Client: The target is a C-type lectin domain-containing protein from Iguania, possibly just one domain of it, and the binder is an 83-residue minibinder.

Target: MFGLHLSLCGLLVVTFFPQGSQGIKCENGWFPYERSCYGYFQDKVTWNEAELECLSQGAESHLASILNEKEMNAVSNSLQHLFKIETPIWIGLYDKGGTHRRWRWIDLSAVNYAPWGKNEPNNKNGKEDCAAMRPTNLTQWNDENCNMRYNYLCKITKP

Starting binder: DDEDDNEDRLMEIARNMLKLLMRLLERADDKNFDEIFDFGLNEFEAEIKKVAGDLSSDEKRRAEKILRRLIERMKKRYKRRRQ

A model of the two together, with the target as the first chain:
């Protein structure tokens, strides 16, 4: 009885005792999704400065990667409900330029998802570009000159 | 093109030094805390000197100012977490 009940009670115990979420416990002011914590910062900095600021927040913190639609929806919903969005938001996707575009996540995640906004990426400066979430629609991205000064989103993913 | 390459090299050096510093700080105690930050600054300056012939004086000064500012913020944050 308890052996079989423990298999089902494993699920029921989690639902009845929800204090057992051993996913990421996020620092005050950061919001969670799955095994990651995200921090939104209202300083206006360049993309490179933003990445350094994220690294200074904790071990393995980077400008946020957003790897699929579920993550995008969760992150954008949290941003809209928790903060006042004033600028585009730097994320960790960038393109070094050169003979062809090669977008990469600074945290080395694979690039399989990129919901560019209308007419994006547009390669306005013709050189290296960086991605930012649109302040008017956080589920879409623009390519921006990396030297623009915007707010930024950091992400830490625990093992 | 050369200016972009130099800034990219500076940012890569800064990223690597910050990662090293953060990993060392996870194991720090109050006695070696300042030594870890001094080590990080010294290593950053040493790596900058390896590329000094490619960098303008303004580029070096800007990179050092950014790193020192970030290290000062990290010292304050680290101190708060330990209290």
């Amino acid at each position: 009885m308890f052996g079989l009940h423990l298999s089902l009670c494993g699920l029921l115990v989690v639902t009845f005792f929800p204090q057992g979420s051993q996913g990421i416990k996020c620092e005050n002011g950061w919001f969670p999704y799955e095994r990651s914590c995200y921090g939104y910062f209202q300083d206006k900095v360049t993309w490179n400065e933003a990445e350094l600021e994220c690294l200074s927040q904790g071990a393995e913190s980077h400008l946020a990667s957003i790897l699929n639609e579920k993550e995008m929806n969760a992150v954008s919903n949290s941003l809209q409900h928790l903060f006042k969005i004033e600028t585009p938001i730097w994320i960790g996707l960038y393109d070094k330029g050169g003979t062809h575009r090669r977008w990469r996540w600074i945290d080395l995640s694979a690039v399989n998802y990129a919901p560019w906004g209308k007419n994006e990426p547009n390669n306005k400066n013709g050189k290296e570009d960086c991605a930012a979430m649109r302040p008017t629609n956080l589920t879409q991205w623009n390519d921006e000159n990396c030297n623009m000064r915007y707010n930024y989103l950091c992400k830490i993913t625990k093992p | 093109d050369d200016e972009d390459d130099n800034e990219d090299r500076l940012m890569e050096i800064a990223r690597n030094m910050l990662k090293l510093l953060m990993r060392l700080l996870e194991r720090a105690d109050d006695k070696n805390f300042d030594e870890i930050f001094d080590f990080g600054l010294n290593e950053f300056e040493a790596e900058i000197k390896k590329v000094a012939g490619d960098l303008s004086s303004d580029e070096k000064r800007r990179a050092e100012k950014i790193l020192r500012r970030l290290i000062e913020r990290m010292k304050k944050r680290y101190k708060r977490r330990r209290q």

Where is the site?

Consultant: It covers the target helix from N48 to Q57 and nearby loop residues E27, G58, A59, K96, K127 and E128. Binder helices 1 and 3 face it. All structures here are computed, and each outcome reflects how a structure prediction model rates the interface, with nothing measured.

Client: What does D8Q+K19H+R23K do to the binder?

Consultant: It ranks worse than the parent sequence, our best so far. In the parent, D8 and R23 form salt bridges with target K96 and E60, while K19 rests against target L55. The variant cannot be placed reliably, so its contacts are unknown.

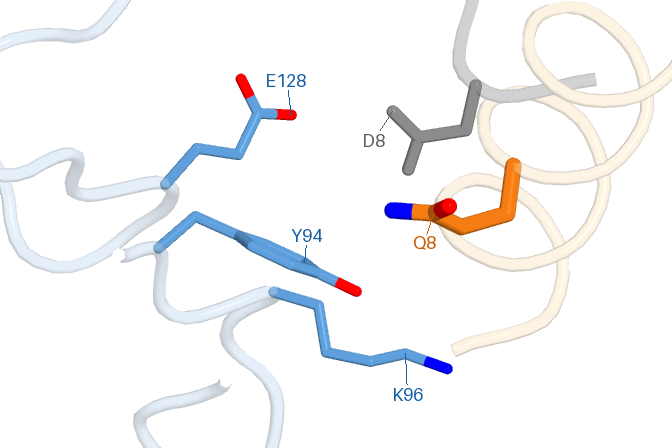
D8Q near target Y94, K96 and E128; close-ups show old side chains in gray, new ones in orange and target residues in blue. Throughout, dashed lines are the polar contacts of just the one model drawn; the text goes by what most predictions agree on, which may be fewer bonds.

Client: And D4Q+M22L?

Consultant: That design comes out behind in the prediction, with an uncertain pose. Binder D4 only grazes target K127, whereas M22 lies against target G58 and A59. Branched leucine may fit that loop less well, though neither mutation is tested alone.

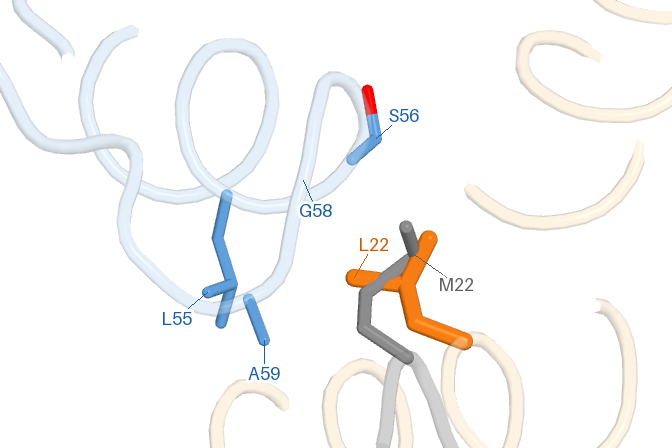
M22L with target L55, S56, G58 and A59.

Client: How does K19L+E26F+R77Q fare?

Consultant: It ranks far worse, and no dependable pose emerges. Binder K19 originally touches target L55, E26 brushes target A59, and R77 hydrogen-bonds to the target's S56 backbone while leaning on Q57. Shorter, neutral glutamine might not replace that arginine.

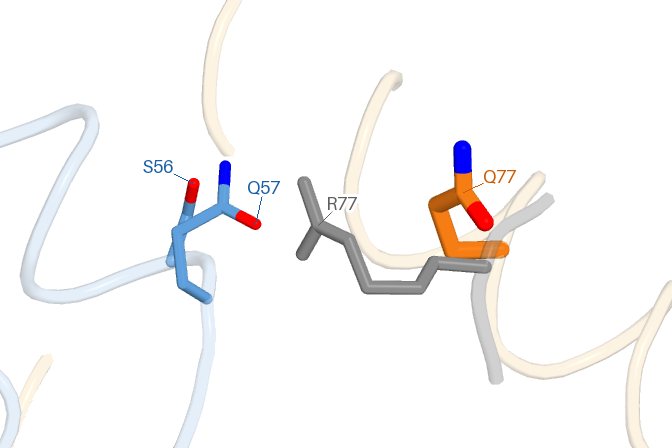
R77Q laid onto the parent's pose, with target S56 and Q57.

Client: What about D8K+R23Y?

Consultant: This one falls far behind, with no trustworthy placement. Both mutations remove a salt bridge partner, and K8 would put a positive charge near target K96. Those are plausible costs, but they cannot be separated.

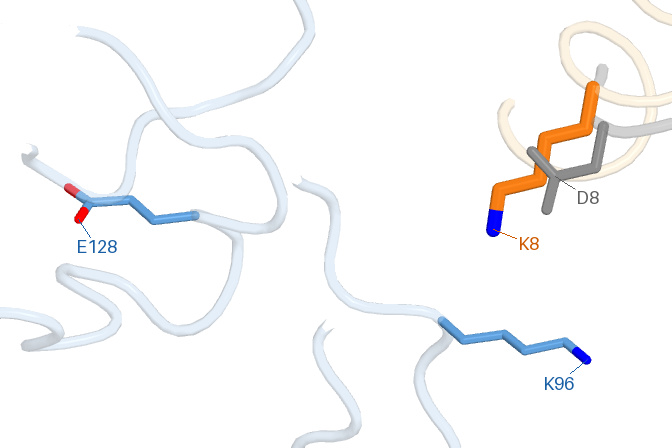
D8K with target K96 and E128.

Client: What happens with R15P+L55A+I66L?

Consultant: The design ranks worse, its pose unresolved. Binder R15 lies across target E51, L55 and I106, and proline would probably lose that reach and distort helix 1. The binder's own L55 has no stable target contact, and its I66 just skims target E49 and L52.

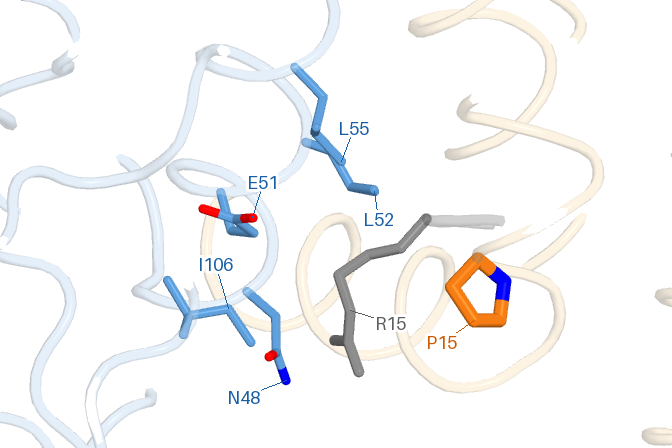
R15P laid onto the parent's pose, with target N48, E51, L52, L55 and I106.

Client: And R15Y+R77K?

Consultant: It comes out far behind. The arginines it replaces meet opposite parts of the target helix, around E51 and Q57. Without a credible pose, the contacts cannot say which substitution hurts.

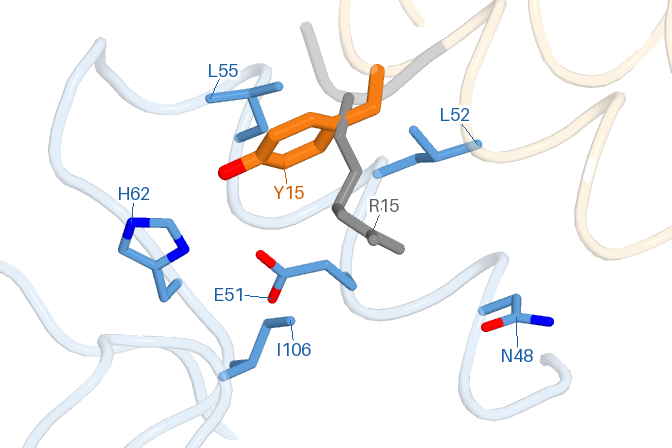
R15Y with target N48, E51, L52, L55, H62 and I106.

Client: Where does D4M+M11L+R81K land?

Consultant: Behind the parent sequence, with its placement in doubt. Binder D4 is peripheral, but M11 covers target N48 and L52, and R81 pairs with target E27 and hydrogen-bonds to the Q57 backbone. The shorter replacements at 11 and 81 may not reach as well.

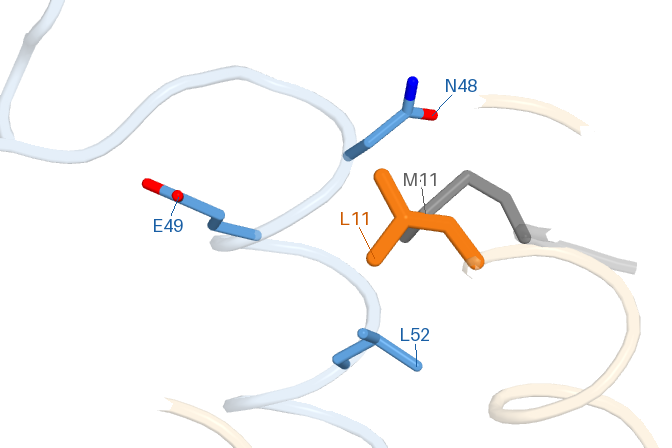
M11L with target N48, E49 and L52.

Client: How about E7D+R62D+R73E?

Consultant: It ranks worse and has no convincing pose. Binder E7 and R62 make no lasting target contact, but R73 forms a salt bridge with target E53. Turning that attraction into repulsion is the likeliest cost.

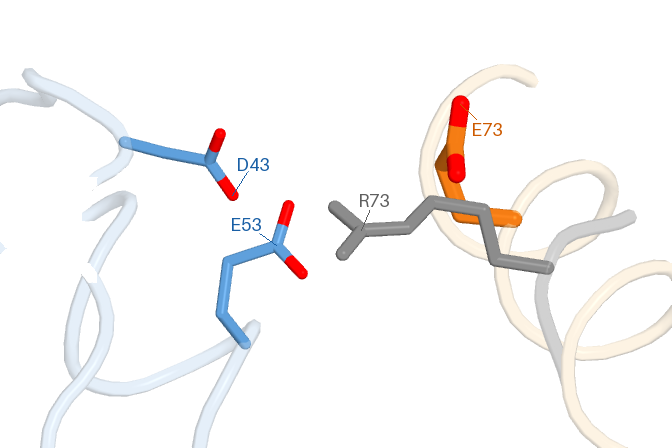
R73E with target D43 and E53.

Client: What does M11Y+I66L+R77K give?

Consultant: It ranks better and becomes the parent sequence. Binder Y11 keeps methionine's contacts with target N48 and L52 and extends to E49. L66 settles against target E49 and L52, which isoleucine hardly reaches. K77 trades the hydrogen bond to the target's S56 backbone for a salt bridge with E27 and hydrogen bonds to Q57, and binder L70 now meets target S56. Fuller coverage of the helix probably helps, but I66L and R77K also appear in losing designs, so credit belongs to the combination.

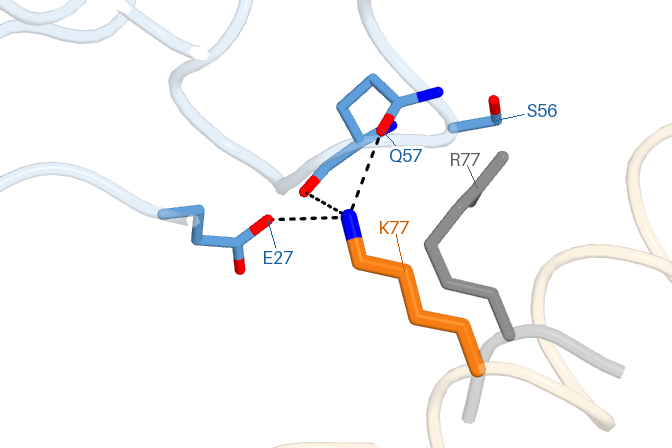
R77K with target E27, S56 and Q57.

Client: What does D4E+R61K do to that parent?

Consultant: It ranks about the same, so the parent stays. Binder E4 brushes target K96 and E128 as well as K127, while position 61 stays clear of the target. Conservative swaps at the fringe seem to matter little.

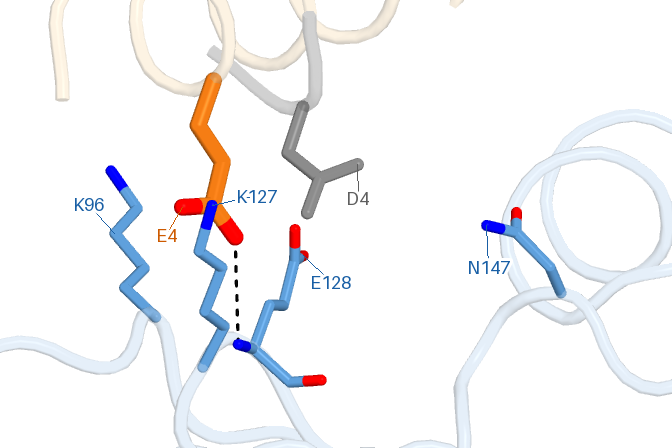
D4E with target K96, K127, E128 and N147.

Client: And Y11L+R15V+R69N?

Consultant: The prediction puts it far behind, with no reliable pose. Binder Y11 and R15 together cover target N48, E49, E51, L52, L55 and I106, and R69 pairs with target E53. Smaller side chains would presumably thin that coverage, and asparagine cannot form the salt bridge.

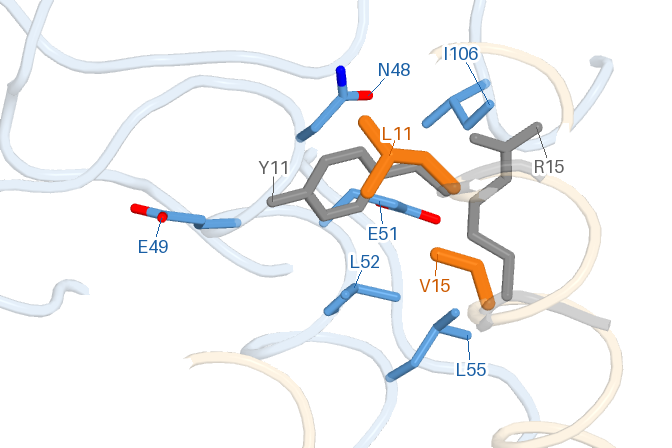
R15V and Y11L laid onto the parent's pose, with target N48, E49, E51, L52, L55 and I106.

Client: How does L18M+M22Y+R62Q compare?

Consultant: It comes out ahead and is the new parent sequence. Binder M18 touches target L55 and S56, where leucine touches L52 and L55. Y22 retains the contacts with target G58 and A59, adds L55, and hydrogen-bonds to the L55 and G58 backbone. Q62 removes a positive charge near target R149. These gains apparently outweigh some lost packing, of binder R15 and K19 against target L55 and binder L66 against target L52.

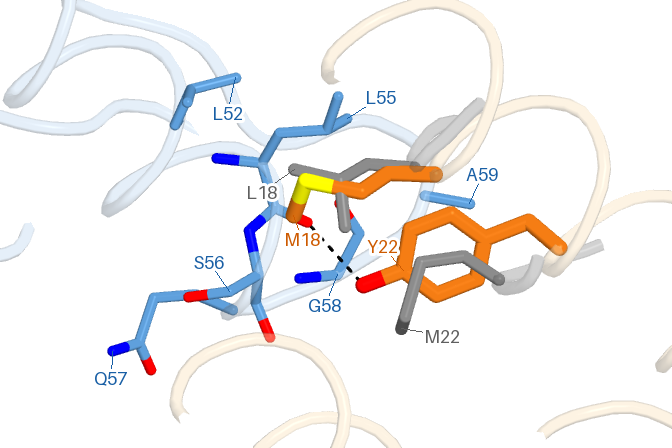
M22Y and L18M with target L52, L55, S56, Q57, G58 and A59.

Client: What about Y11V+R15M+Y22N?

Consultant: It ranks far worse. Binder V11 reaches only target N48, giving up E49 and L52. N22 keeps the backbone hydrogen bonds but no longer packs against target L55. M15 sits closer against target E51 and L55 than arginine does, and binder K19 regains target L55, yet neither compensates. I infer that the tyrosines' bulk matters, beyond their hydrogen bonds.

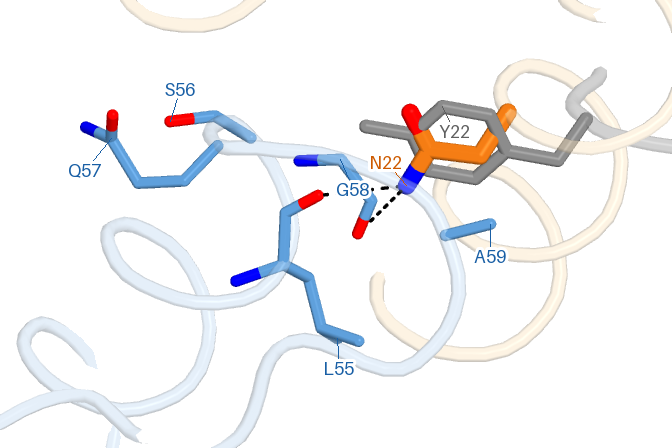
Y22N with target L55, S56, Q57, G58 and A59.

Client: And R69Q+R81F?

Consultant: That design ranks worse. Binder Q69 loses the salt bridge with target E53 and gains nothing. Position 81 has no persistent target contact here as either residue, so the lost charge pair is the likelier cause.

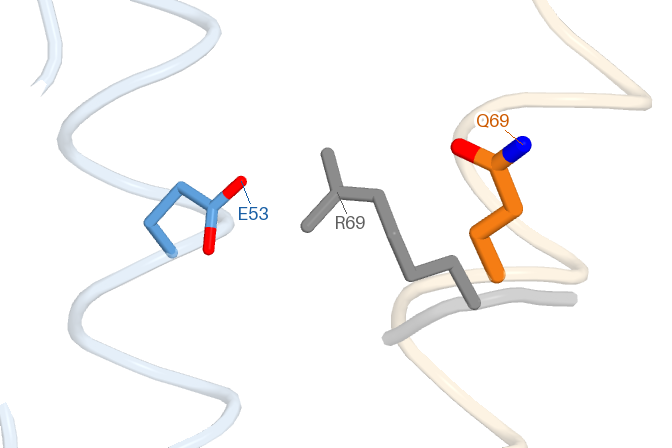
R69Q with target E53.

Client: What does D8Q+R15H do?

Consultant: It comes out ahead, and both mutations are kept. In this parent, binder D8 has no salt bridge and sits near the like charge of target E128; Q8 removes that charge and hydrogen-bonds to target N48. H15 hydrogen-bonds to target E51 and nestles against E51, L52 and L55, which R15 now only grazes. D8Q also belongs to an earlier losing design, so its value may depend on the surrounding residues.

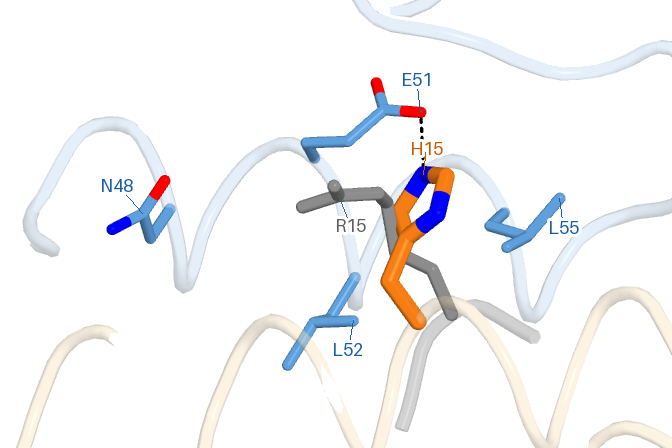
R15H with target N48, E51, L52 and L55.

Client: Which design is best overall?

Consultant: That last one, which ranks far better than the start and has a confidently predicted interface. It carries D8Q+M11Y+R15H+L18M+M22Y+R62Q+I66L+R77K.

Final binder: DDEDDNEQRLYEIAHNMMKLLYRLLERADDKNFDEIFDFGLNEFEAEIKKVAGDLSSDEKRQAEKLLRRLIERMKKKYKRRRQ

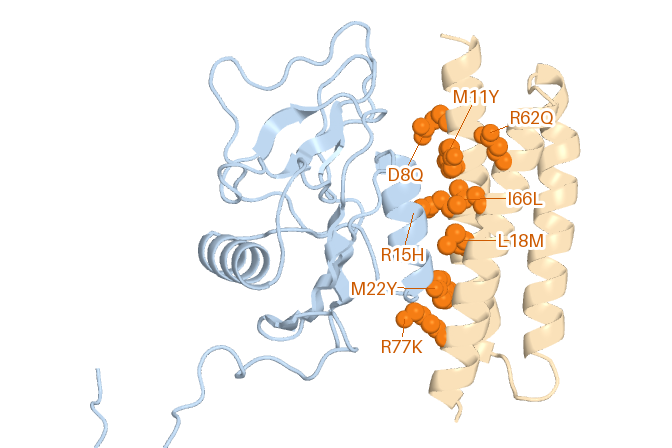
The final complex, with the target in pale blue, the binder in pale orange and side chains that differ from the start as orange spheres.

Client: So what does this target want from a binder?

Consultant: The predictions favor covering its exposed L52 and L55 with side chains that also satisfy the polar groups nearby. On binder helix 1, that means tyrosine at 11, which hydrogen-bonds to target E49 in the final model, histidine at 15 for target E51, and tyrosine at 22 for the backbone around target G58. Binder A14, M18 and K19 fill in between, and neutral Q8 meets target N48.

On helix 3, they favor hydrophobic L70 and M74 against the stretch from target L52 to S56, along with positive side chains: R69 and R73 for target E53, and K77 for target E27 and Q57.

Avoid shrinking binder positions 11 and 22, putting proline in helix 1, or neutralizing or reversing the charges facing target E53. Because the mutations come in groups, these are inferences about predicted binding, and no single substitution is shown to be responsible.